# Mutating a minibinder against a bacterial phosphorylase domain protein

The starting design is a 63-residue, three-helix minibinder set against a bacterial pyrimidine nucleoside phosphorylase C-terminal domain-containing protein.

Target sequence: MGNSLEISEAIAALRGEGPPDLVRLARVAGAEMLVRARRARDTRAGLAKIDRALDDGSGLAKFRELVAAQGGDPKVVDDRARLPRAPRVETLRAARTGYVAAIAADGVGIASVRLGAGREKKGDPIDNRTGIVLHAKVGDRVERGQPYADVHVAGKPGDADAIGMVRDAFRWSARHVAPRRLILGRIASRAD

Starting design: MSKLFDKIIEEFEEYAKKIGDEELEKLIKKLKKFRYSSSEAIALISLIMAAIEKDDDDKFKKS

Modelled complex:
Amino acid sequence: MGNSLEISEAIAALRGEGPPDLVRLARVAGAEMLVRARRARDTRAGLAKIDRALDDGSGLAKFRELVAAQGGDPKVVDDRARLPRAPRVETLRAARTGYVAAIAADGVGIASVRLGAGREKKGDPIDNRTGIVLHAKVGDRVERGQPYADVHVAGKPGDADAIGMVRDAFRWSARHVAPRRLILGRIASRAD
Amino acid sequence: MSKLFDKIIEEFEEYAKKIGDEELEKLIKKLKKFRYSSSEAIALISLIMAAIEKDDDDKFKKS
């Protein structure tokens, strides 16, 4: 999948513009990988190397090279407006103030496929314009009327079902919900 | 995982083989099993490769 939303988000992260959780994940996981590959003595040294690649733009330049090597248009890295966009965005807003208790990843995934951002069968077409942007994660407090997801749709039959699937993937609690741990622990445990 | 992720990881794997870094090759195999979003994988791999290439360029200049 190289849909426009994920590419746009990655470019923003490589510029240091956020999202904060993505930048943090890339920094922390990147540092750990450098340590495990014996390219850094410790986590602090690994972070310094990753931060240098963020700060001097070499990470972004590397992505530009990767796009070109795969036959893509590297200019999208410099101008995200060149990425295809869906004709309509449906914003899902919280009906009540509360906390996100869970987000069913399989439900979001199925909705993404229904939007054309993924495949049901091998050979199915992919629409690079469509997809789902989550604005809230497990543990977030969300106020009534606050956006928690955007659904980018092509205007096809089945879009309403996909939007409903995204809405239904969110479970809500009136009580505080603990945030999930950052992914760093997964990388460390899987290295064994 | 998206086709873009697969292609990016292939470039990273080819780089590791090219420089003969067996520890990096092992780590890339483990990375393939981990579930990243496409945006996470792009950011992570781009930064790692940039950092490693900087190291390799610095070692070359010292030798």
């Amino acid at each position: 999948m190289g849909n426009s939303l994920e590419i746009s988000e990655a470019i923003a992260a490589l510029r240091g513009e956020g999202p904060p959780d993505l930048v943090r994940l890339a920094r922390v996981a990147g540092a750990e990988m450098l340590v495990r590959a014996r390219r850094a003595r410790d986590t602090r040294a690994g972070l310094a190397k990753i931060d240098r690649a963020l700060d001097d733009g070499s990470g972004l330049a590397k992505f530009r090279e990767l796009v070109a090597a795969q036959g893509g248009d590297p200019k999208v890295v410099d101008d995200r407006a060149r990425l295809p966009r869906a004709p309509r965005v449906e914003t899902l807003r919280a009906a009540r103030t509360g906390y996100v208790a869970a987000i069913a990843a399989d439900g979001v995934g199925i909705a993404s496929v229904r939007l054309g951002a993924g495949r049901e069968k091998k050979g199915d077409p992919i629409d690079n314009r469509t997809g789902i942007v989550l604005h809230a994660k497990v543990g977030d407090r969300v106020e009534r009327g606050q956006p928690y997801a955007d659904v980018h749709v092509a205007g096809k039959p089945g879009d309403a079902d996909a939007i409903g699937m995204v809405r239904d993937a969110f479970r809500w609690s009136a009580r505080h919900v603990a945030p999930r741990r950052l992914i760093l622990g997964r990388i460390a445990s899987r290295a064994d | 995982m998206s086709k873009l992720f697969d292609k990016i990881i292939e470039e990273f794997e080819e780089y590791a083989k090219k420089i003969g870094d067996e520890e990096l090759e092992k780590l890339i195999k483990k990375l393939k099993k981990f579930r990243y979003s496409s945006s996470e994988a792009i950011a992570l791999i781009s930064l790692i490769m940039a950092a490693i290439e900087k190291d390799d360029d610095d070692k070359f200049k010292k030798s």

The binder's third helix lies across a largely nonpolar, helical surface. Its Ile42 meets target Ala10 and Phe63, and its Leu47 meets target Leu14, Ile50, Ala53 and Leu54. Its first helix rests on target Leu66 and Gln70, and its second on target Met33 and Arg36.

All structures here are modelled, and every outcome comes from comparing predicted interfaces rather than from experiment. Each variant mutates the reference, the best binder so far, and is judged against it.

## Arginine in place of Lys7, phenylalanine in place of Asp21, asparagine in place of Leu31

Q: What do these mutations in the first helix, following loop and second helix do?

A: Predicted binding is essentially unchanged, and the reference stays. Arg7 adds a hydrogen bond to the backbone of target Gln70. Phe21 trades a salt bridge with target Arg39 for packing there and on target Ala37, while Asn31 loses leucine's contact with target Met33. Gains and losses may cancel.

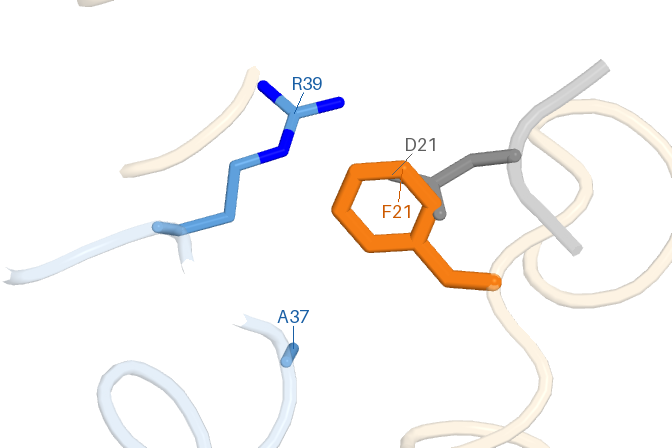
Phenylalanine in place of binder Asp21 beside target Ala37 and Arg39, with the old side chain gray, the new orange and the target blue. Dashes in these pictures mark polar contacts in a single prediction; the text counts only contacts that most of the models share.

## Proline in place of Lys3, tryptophan in place of Asp21, tryptophan in place of Ala50

Q: How does a first-helix proline fare with tryptophans in the loop and third helix?

A: The variant ranks far lower, with no reliable placement on the target. Ala50 sat against target Ser58, where tryptophan may not fit, and Asp21's charge partnered target Arg39. No mutation can be blamed individually.

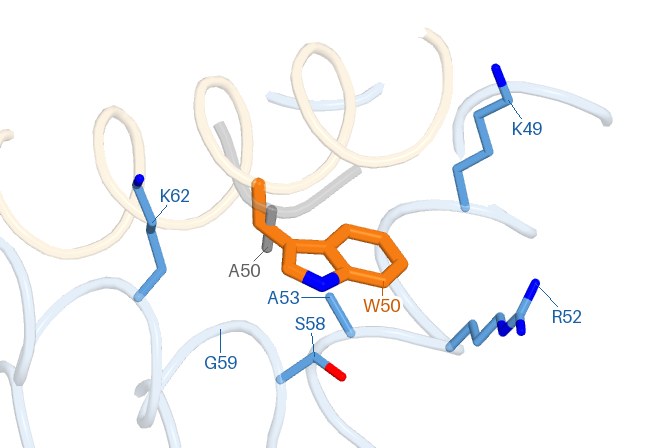
Tryptophan in place of binder Ala50, with target Lys49, Arg52, Ala53, Ser58, Gly59 and Lys62.

## Valine in place of Leu27, serine in place of Asp55

Q: What follows from shortening side chains in the second and third helices?

A: Predicted binding is improved, and this variant becomes the reference. Val27 keeps leucine's contacts with target Met33 and Arg36 and adds Ala37. Ser55 hydrogen-bonds to target Lys49, replacing a salt bridge. Smaller residues may allow a closer fit, though their contributions cannot be separated.

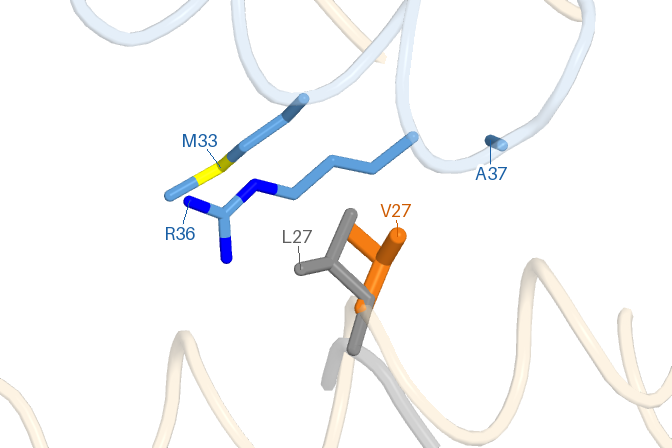
Valine in place of binder Leu27, with target Met33, Arg36 and Ala37.

## Alanine in place of Ser37

Q: What happens without this hydroxyl in the loop before the third helix?

A: The variant comes out behind in the prediction. Serine only grazes target Glu6, and alanine makes no lasting contact. Serine often caps the start of a helix, so the cost may be structural.

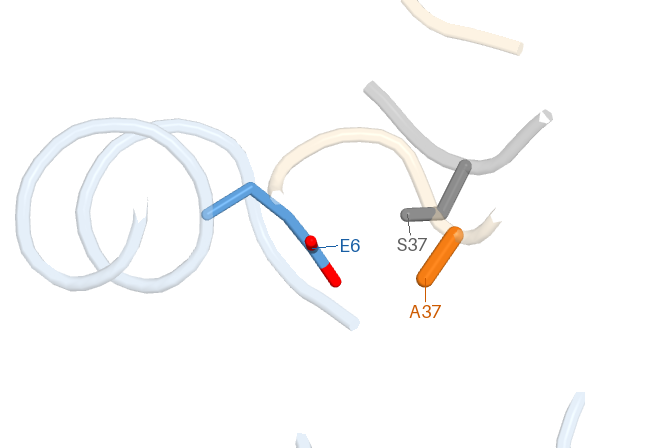
Alanine in place of binder Ser37, with target Glu6.

## Glutamate in place of Lys3, glutamate in place of Gly20, glycine in place of Ile48

Q: How do new acids in the first helix and following loop combine with a third-helix glycine?

A: Predicted binding is stronger, so all three mutations carry forward. Neither position 3 nor 20 holds a steady contact before or after. Ile48 pressed on target Gly30 and Met33, whereas Gly48 merely brushes target Met33, Leu34 and Ile50. Binder Phe12 now reaches target Met33, while binder Leu31 leaves it. Removing bulk may let the surfaces resettle, but the added charges could also matter.

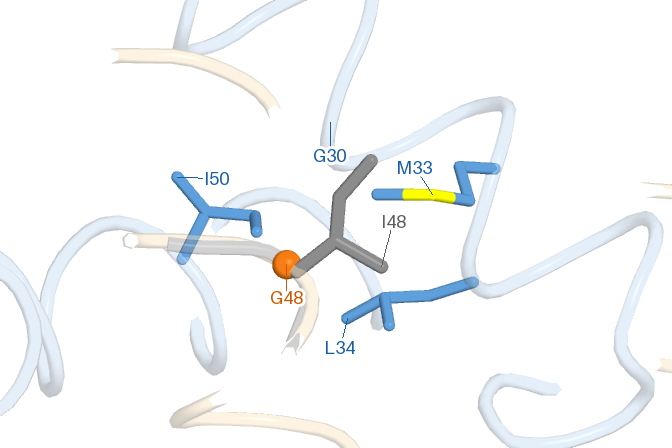
Glycine in place of binder Ile48, with target Gly30, Met33, Leu34 and Ile50.

## Lysine in place of Leu24, arginine in place of Tyr36, proline in place of Ser46

Q: What comes of positive charges in the second helix and next loop, plus a third-helix proline?

A: The variant ranks far lower, and its position is uncertain. Leu24 skimmed target Ala37 and Arg39, Tyr36 covered target Leu25, and Ser46 lay against target Leu14 and Phe63. Proline could kink the main contact helix, and the charges may suit their surroundings poorly.

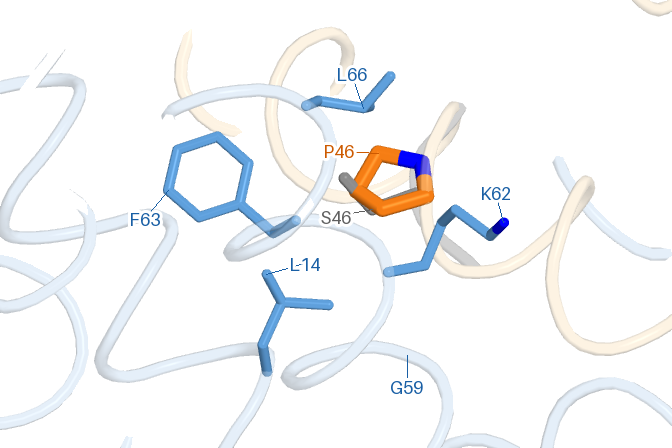
Proline in place of binder Ser46, with target Leu14, Gly59, Lys62, Phe63 and Leu66.

## Alanine in place of Leu44

Q: What does trimming this third-helix leucine do?

A: Predicted binding is greatly reduced. Alanine keeps the contact with target Ala29 and adds Ala26, but binder Tyr36 leaves target Leu25, and binder Ser38 and Ser39 lose backbone hydrogen bonds to target Glu6. Leucine probably fills space over the small target alanines and steadies the helix.

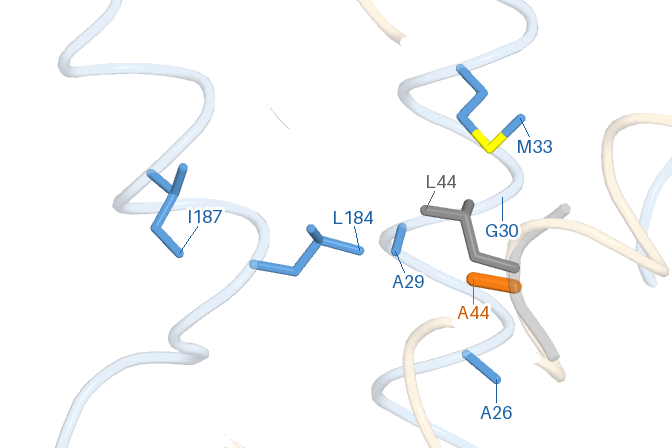
Alanine in place of binder Leu44, with target Ala26, Ala29, Gly30, Met33, Leu184 and Ile187.

## Threonine in place of Ser46

Q: How does an extra methyl group midway along the third helix fare?

A: It ranks lower. Threonine retains target Leu14 and Phe63 and adds Lys62. However, binder Ser38 and Ser39 lose their backbone hydrogen bonds to target Glu6, although Ser38 forms another bond to it. The branched side chain may nudge the helix out of position.

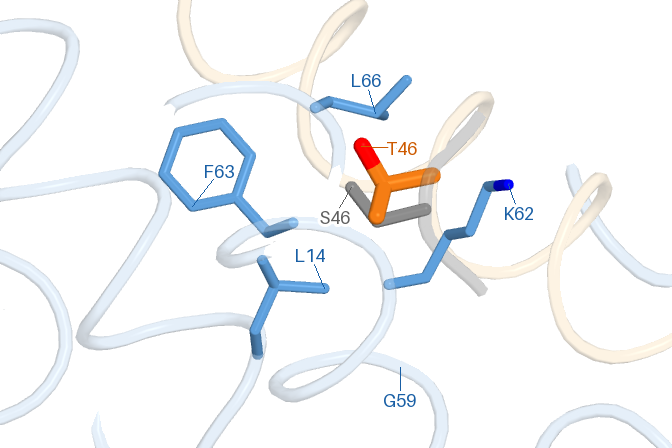
Threonine in place of binder Ser46, with target Leu14, Gly59, Lys62, Phe63 and Leu66.

## Methionine in place of Ile42, tryptophan in place of Ile52

Q: What results from exchanging these third-helix isoleucines?

A: The variant falls far behind in the prediction, with no dependable bound arrangement. Ile42 fitted against target Ala10 and Phe63, and Ile52 against target Leu34 and Arg39. Either longer methionine or bulkier tryptophan could spoil the fit.

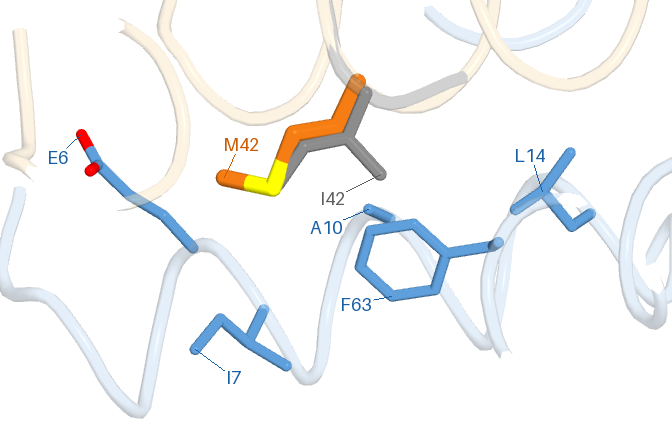
Methionine in place of binder Ile42, with target Glu6, Ile7, Ala10, Leu14 and Phe63.

## Aspartate in place of Glu53

Q: What does a shorter acid late in the third helix do?

A: It comes out ahead in the prediction and joins the reference. The salt bridge to target Lys62 persists, while binder Glu11 gains packing on target Gln70 and binder Tyr36 on target Ala29. The shorter reach may hold the charge pair in a better geometry.

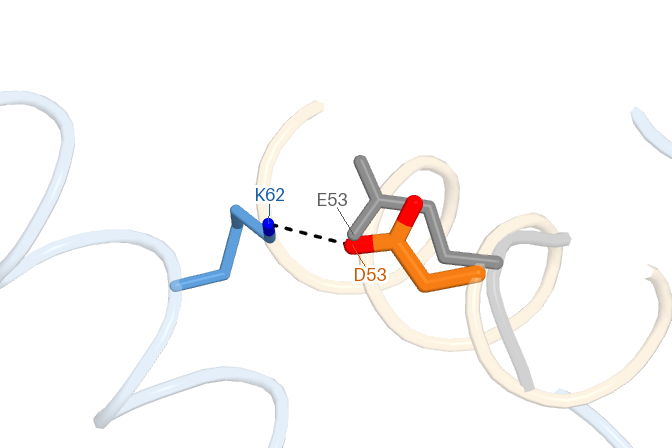
Aspartate in place of binder Glu53, with target Lys62.

## Leucine in place of Ile9

Q: What is the effect of swapping isomers in the first helix?

A: Predicted binding is much weaker. Neither residue has a steady target contact, so direct interactions do not explain it. Binder Tyr36 loses target Ala29, and binder Leu44 shifts from target Ala26 to Ala29, perhaps reflecting altered packing within the binder.

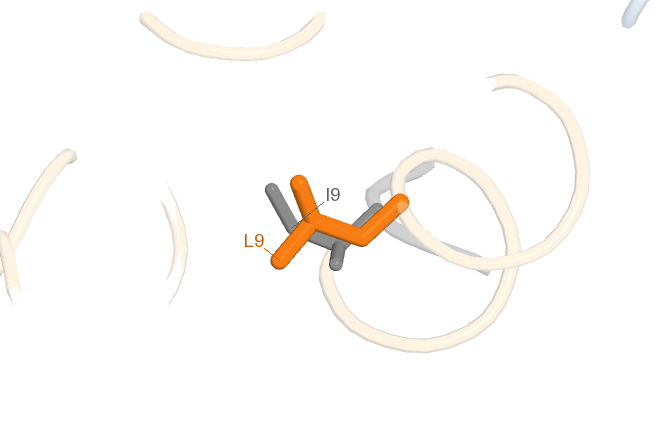
Leucine in place of binder Ile9, with no target residue near enough to draw.

## Phenylalanine in place of Ile8, methionine in place of Ala16, alanine in place of Leu44

Q: How do larger first-helix residues combine with a smaller third-helix one?

A: The variant ranks far lower. Phe8 adds target Phe63 to the existing Leu66 contact, and position 16 stays off the interface. Ala44 touches target Ala29 instead of Met33, and binder Tyr36 again leaves target Leu25. Ala44 was costly alone and may account for the drop.

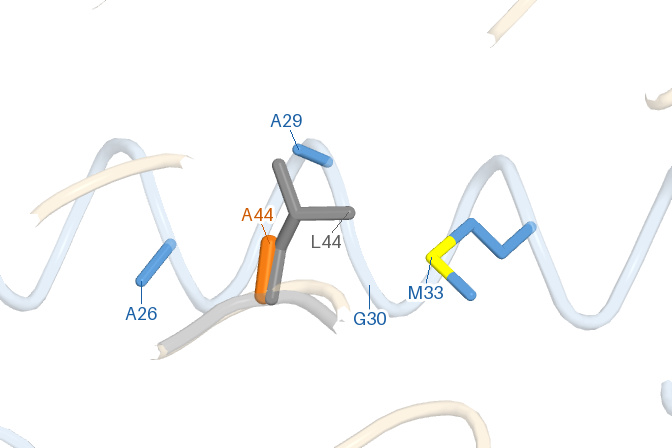
Alanine in place of binder Leu44, with target Ala26, Ala29, Gly30 and Met33.

## Valine in place of Ala51, arginine in place of Lys54

Q: What does added bulk late in the third helix bring?

A: Predicted binding is sharply reduced. Val51 adds target Ile50 to alanine's contacts with Leu34 and Lys49. Unlike the unengaged lysine, Arg54 pairs with target Asp56, but it also approaches positively charged target Arg52. Crowding or repulsion could be responsible.

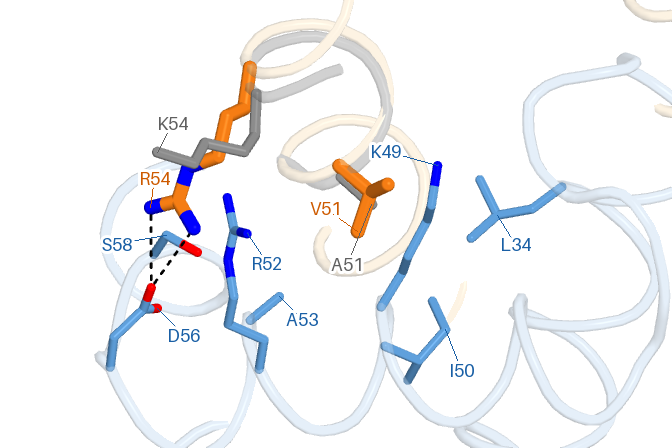
Valine and arginine in place of binder Ala51 and Lys54, with target Leu34, Lys49, Ile50, Arg52, Ala53, Asp56 and Ser58.

## Aspartate in place of Glu11, methionine in place of Ser37

Q: How does a shorter first-helix acid fare alongside a nonpolar loop residue?

A: The pair lands far behind in the prediction. Asp11 keeps the hydrogen bond to target Gln70 but loses glutamate's packing on Gln70 and Leu66. Met37, like serine, hardly reaches target Glu6, and neighbouring binder Tyr36 loses target Leu25 and Ala29. Lost reach and a lost helix cap are both plausible causes.

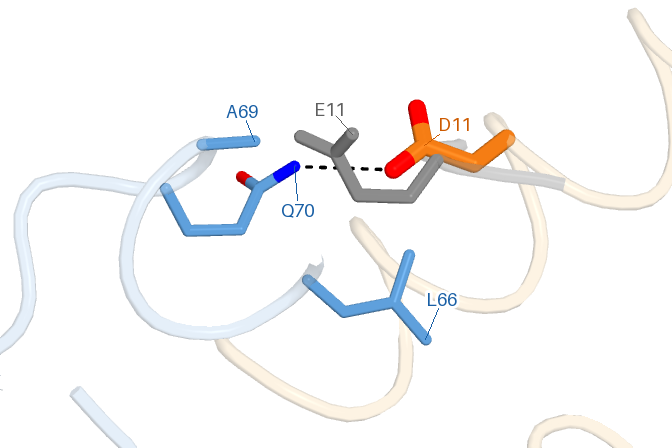
Aspartate in place of binder Glu11, with target Leu66, Ala69 and Gln70.

## Methionine in place of Ala16, valine in place of Ala43, arginine in place of Ala50

Q: What follows from enlarging alanines in the first and third helices?

A: Predicted binding is far weaker. Met16 remains off the interface. Where alanine grazed target Leu14 and Ala26, Val43 presses on both, plus Ala10 and Leu22. Arg50 hydrogen-bonds to target Ser58 and spreads over Ala53, Gly59 and Lys62. Binder Ser39 loses its backbone bond to target Glu6, suggesting that the bulk displaces the helix.

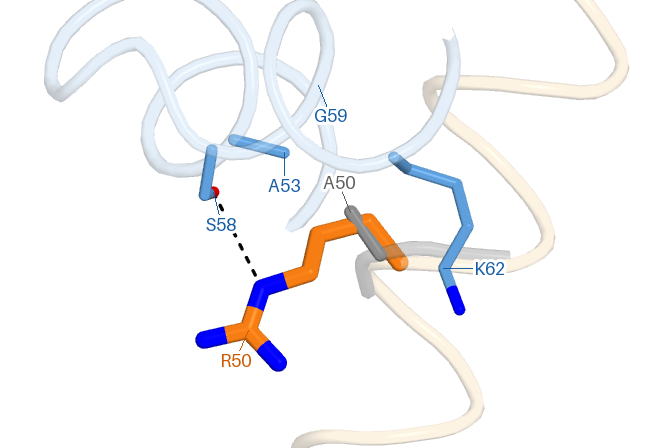
Arginine in place of binder Ala50, with target Ala53, Ser58, Gly59 and Lys62.

## Arginine in place of Ala50, valine in place of Ala51

Q: What happens when these adjacent third-helix residues grow together?

A: The variant ranks far lower. Arg50 again bonds to target Ser58 and reaches Gly59 and Lys62, while Val51 adds target Ile50. Binder Ser39 loses its backbone bond to target Glu6, and binder Tyr36 loses target Ala29. This stretch seems to favor small residues, although neither mutation is tested alone.

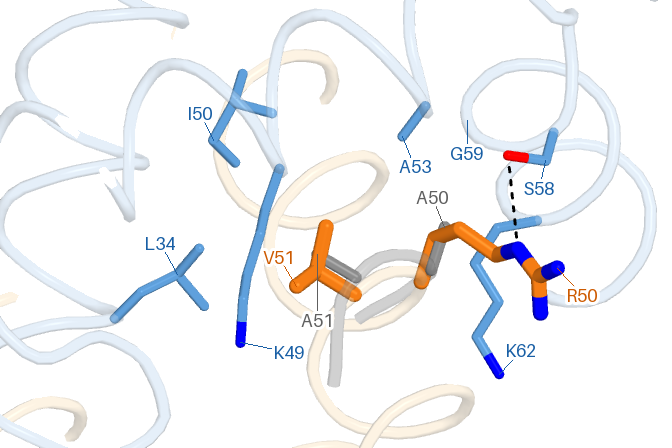
Arginine and valine in place of binder Ala50 and Ala51, with target Leu34, Lys49, Ile50, Ala53, Ser58, Gly59 and Lys62.

## The final design and what the target wants

The best design carries Glu3, Glu20, Val27, Gly48, Asp53 and Ser55. It ranks far higher than the start, with a confidently predicted interface in which binder Glu3 forms a salt bridge with target Arg119.

Final design: MSELFDKIIEEFEEYAKKIEDEELEKVIKKLKKFRYSSSEAIALISLGMAAIDKSDDDKFKKS

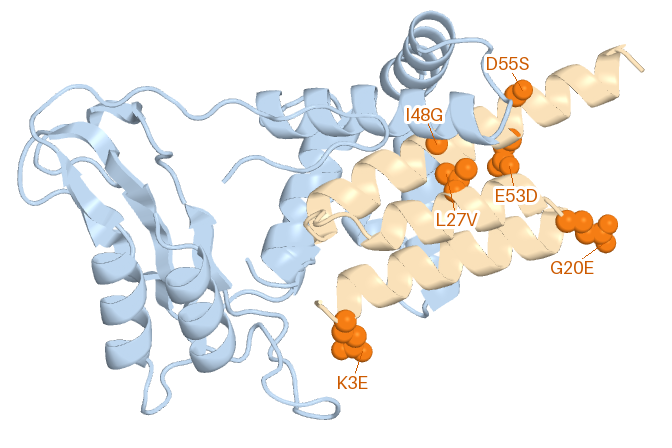
The final complex, with the target pale blue, the binder pale orange and side chains that differ from the start as orange spheres.

The predictions favor a closely seated third helix. Binder Ile42, Leu44, Leu47, Met49 and Ile52 supply its nonpolar contacts, with the clearest evidence for leucine at 44. Between them, small residues appear to fit best: serine at 46 and, judging from combined mutations, alanine at 43, 50 and 51 and glycine at 48.

Around that helix, the models favor binder Ser39 bonded to target Glu6, binder Asp53 paired with target Lys62, and binder Asp21 and Asp56 paired with target Arg39. Binder Glu11, Val27 and Tyr36 cover the flanks, while Ile9 and Ser37 are worth keeping despite little direct contact. The predictions argue against proline in the contact helix and against enlarging its small residues, since added contacts there repeatedly accompany losses elsewhere.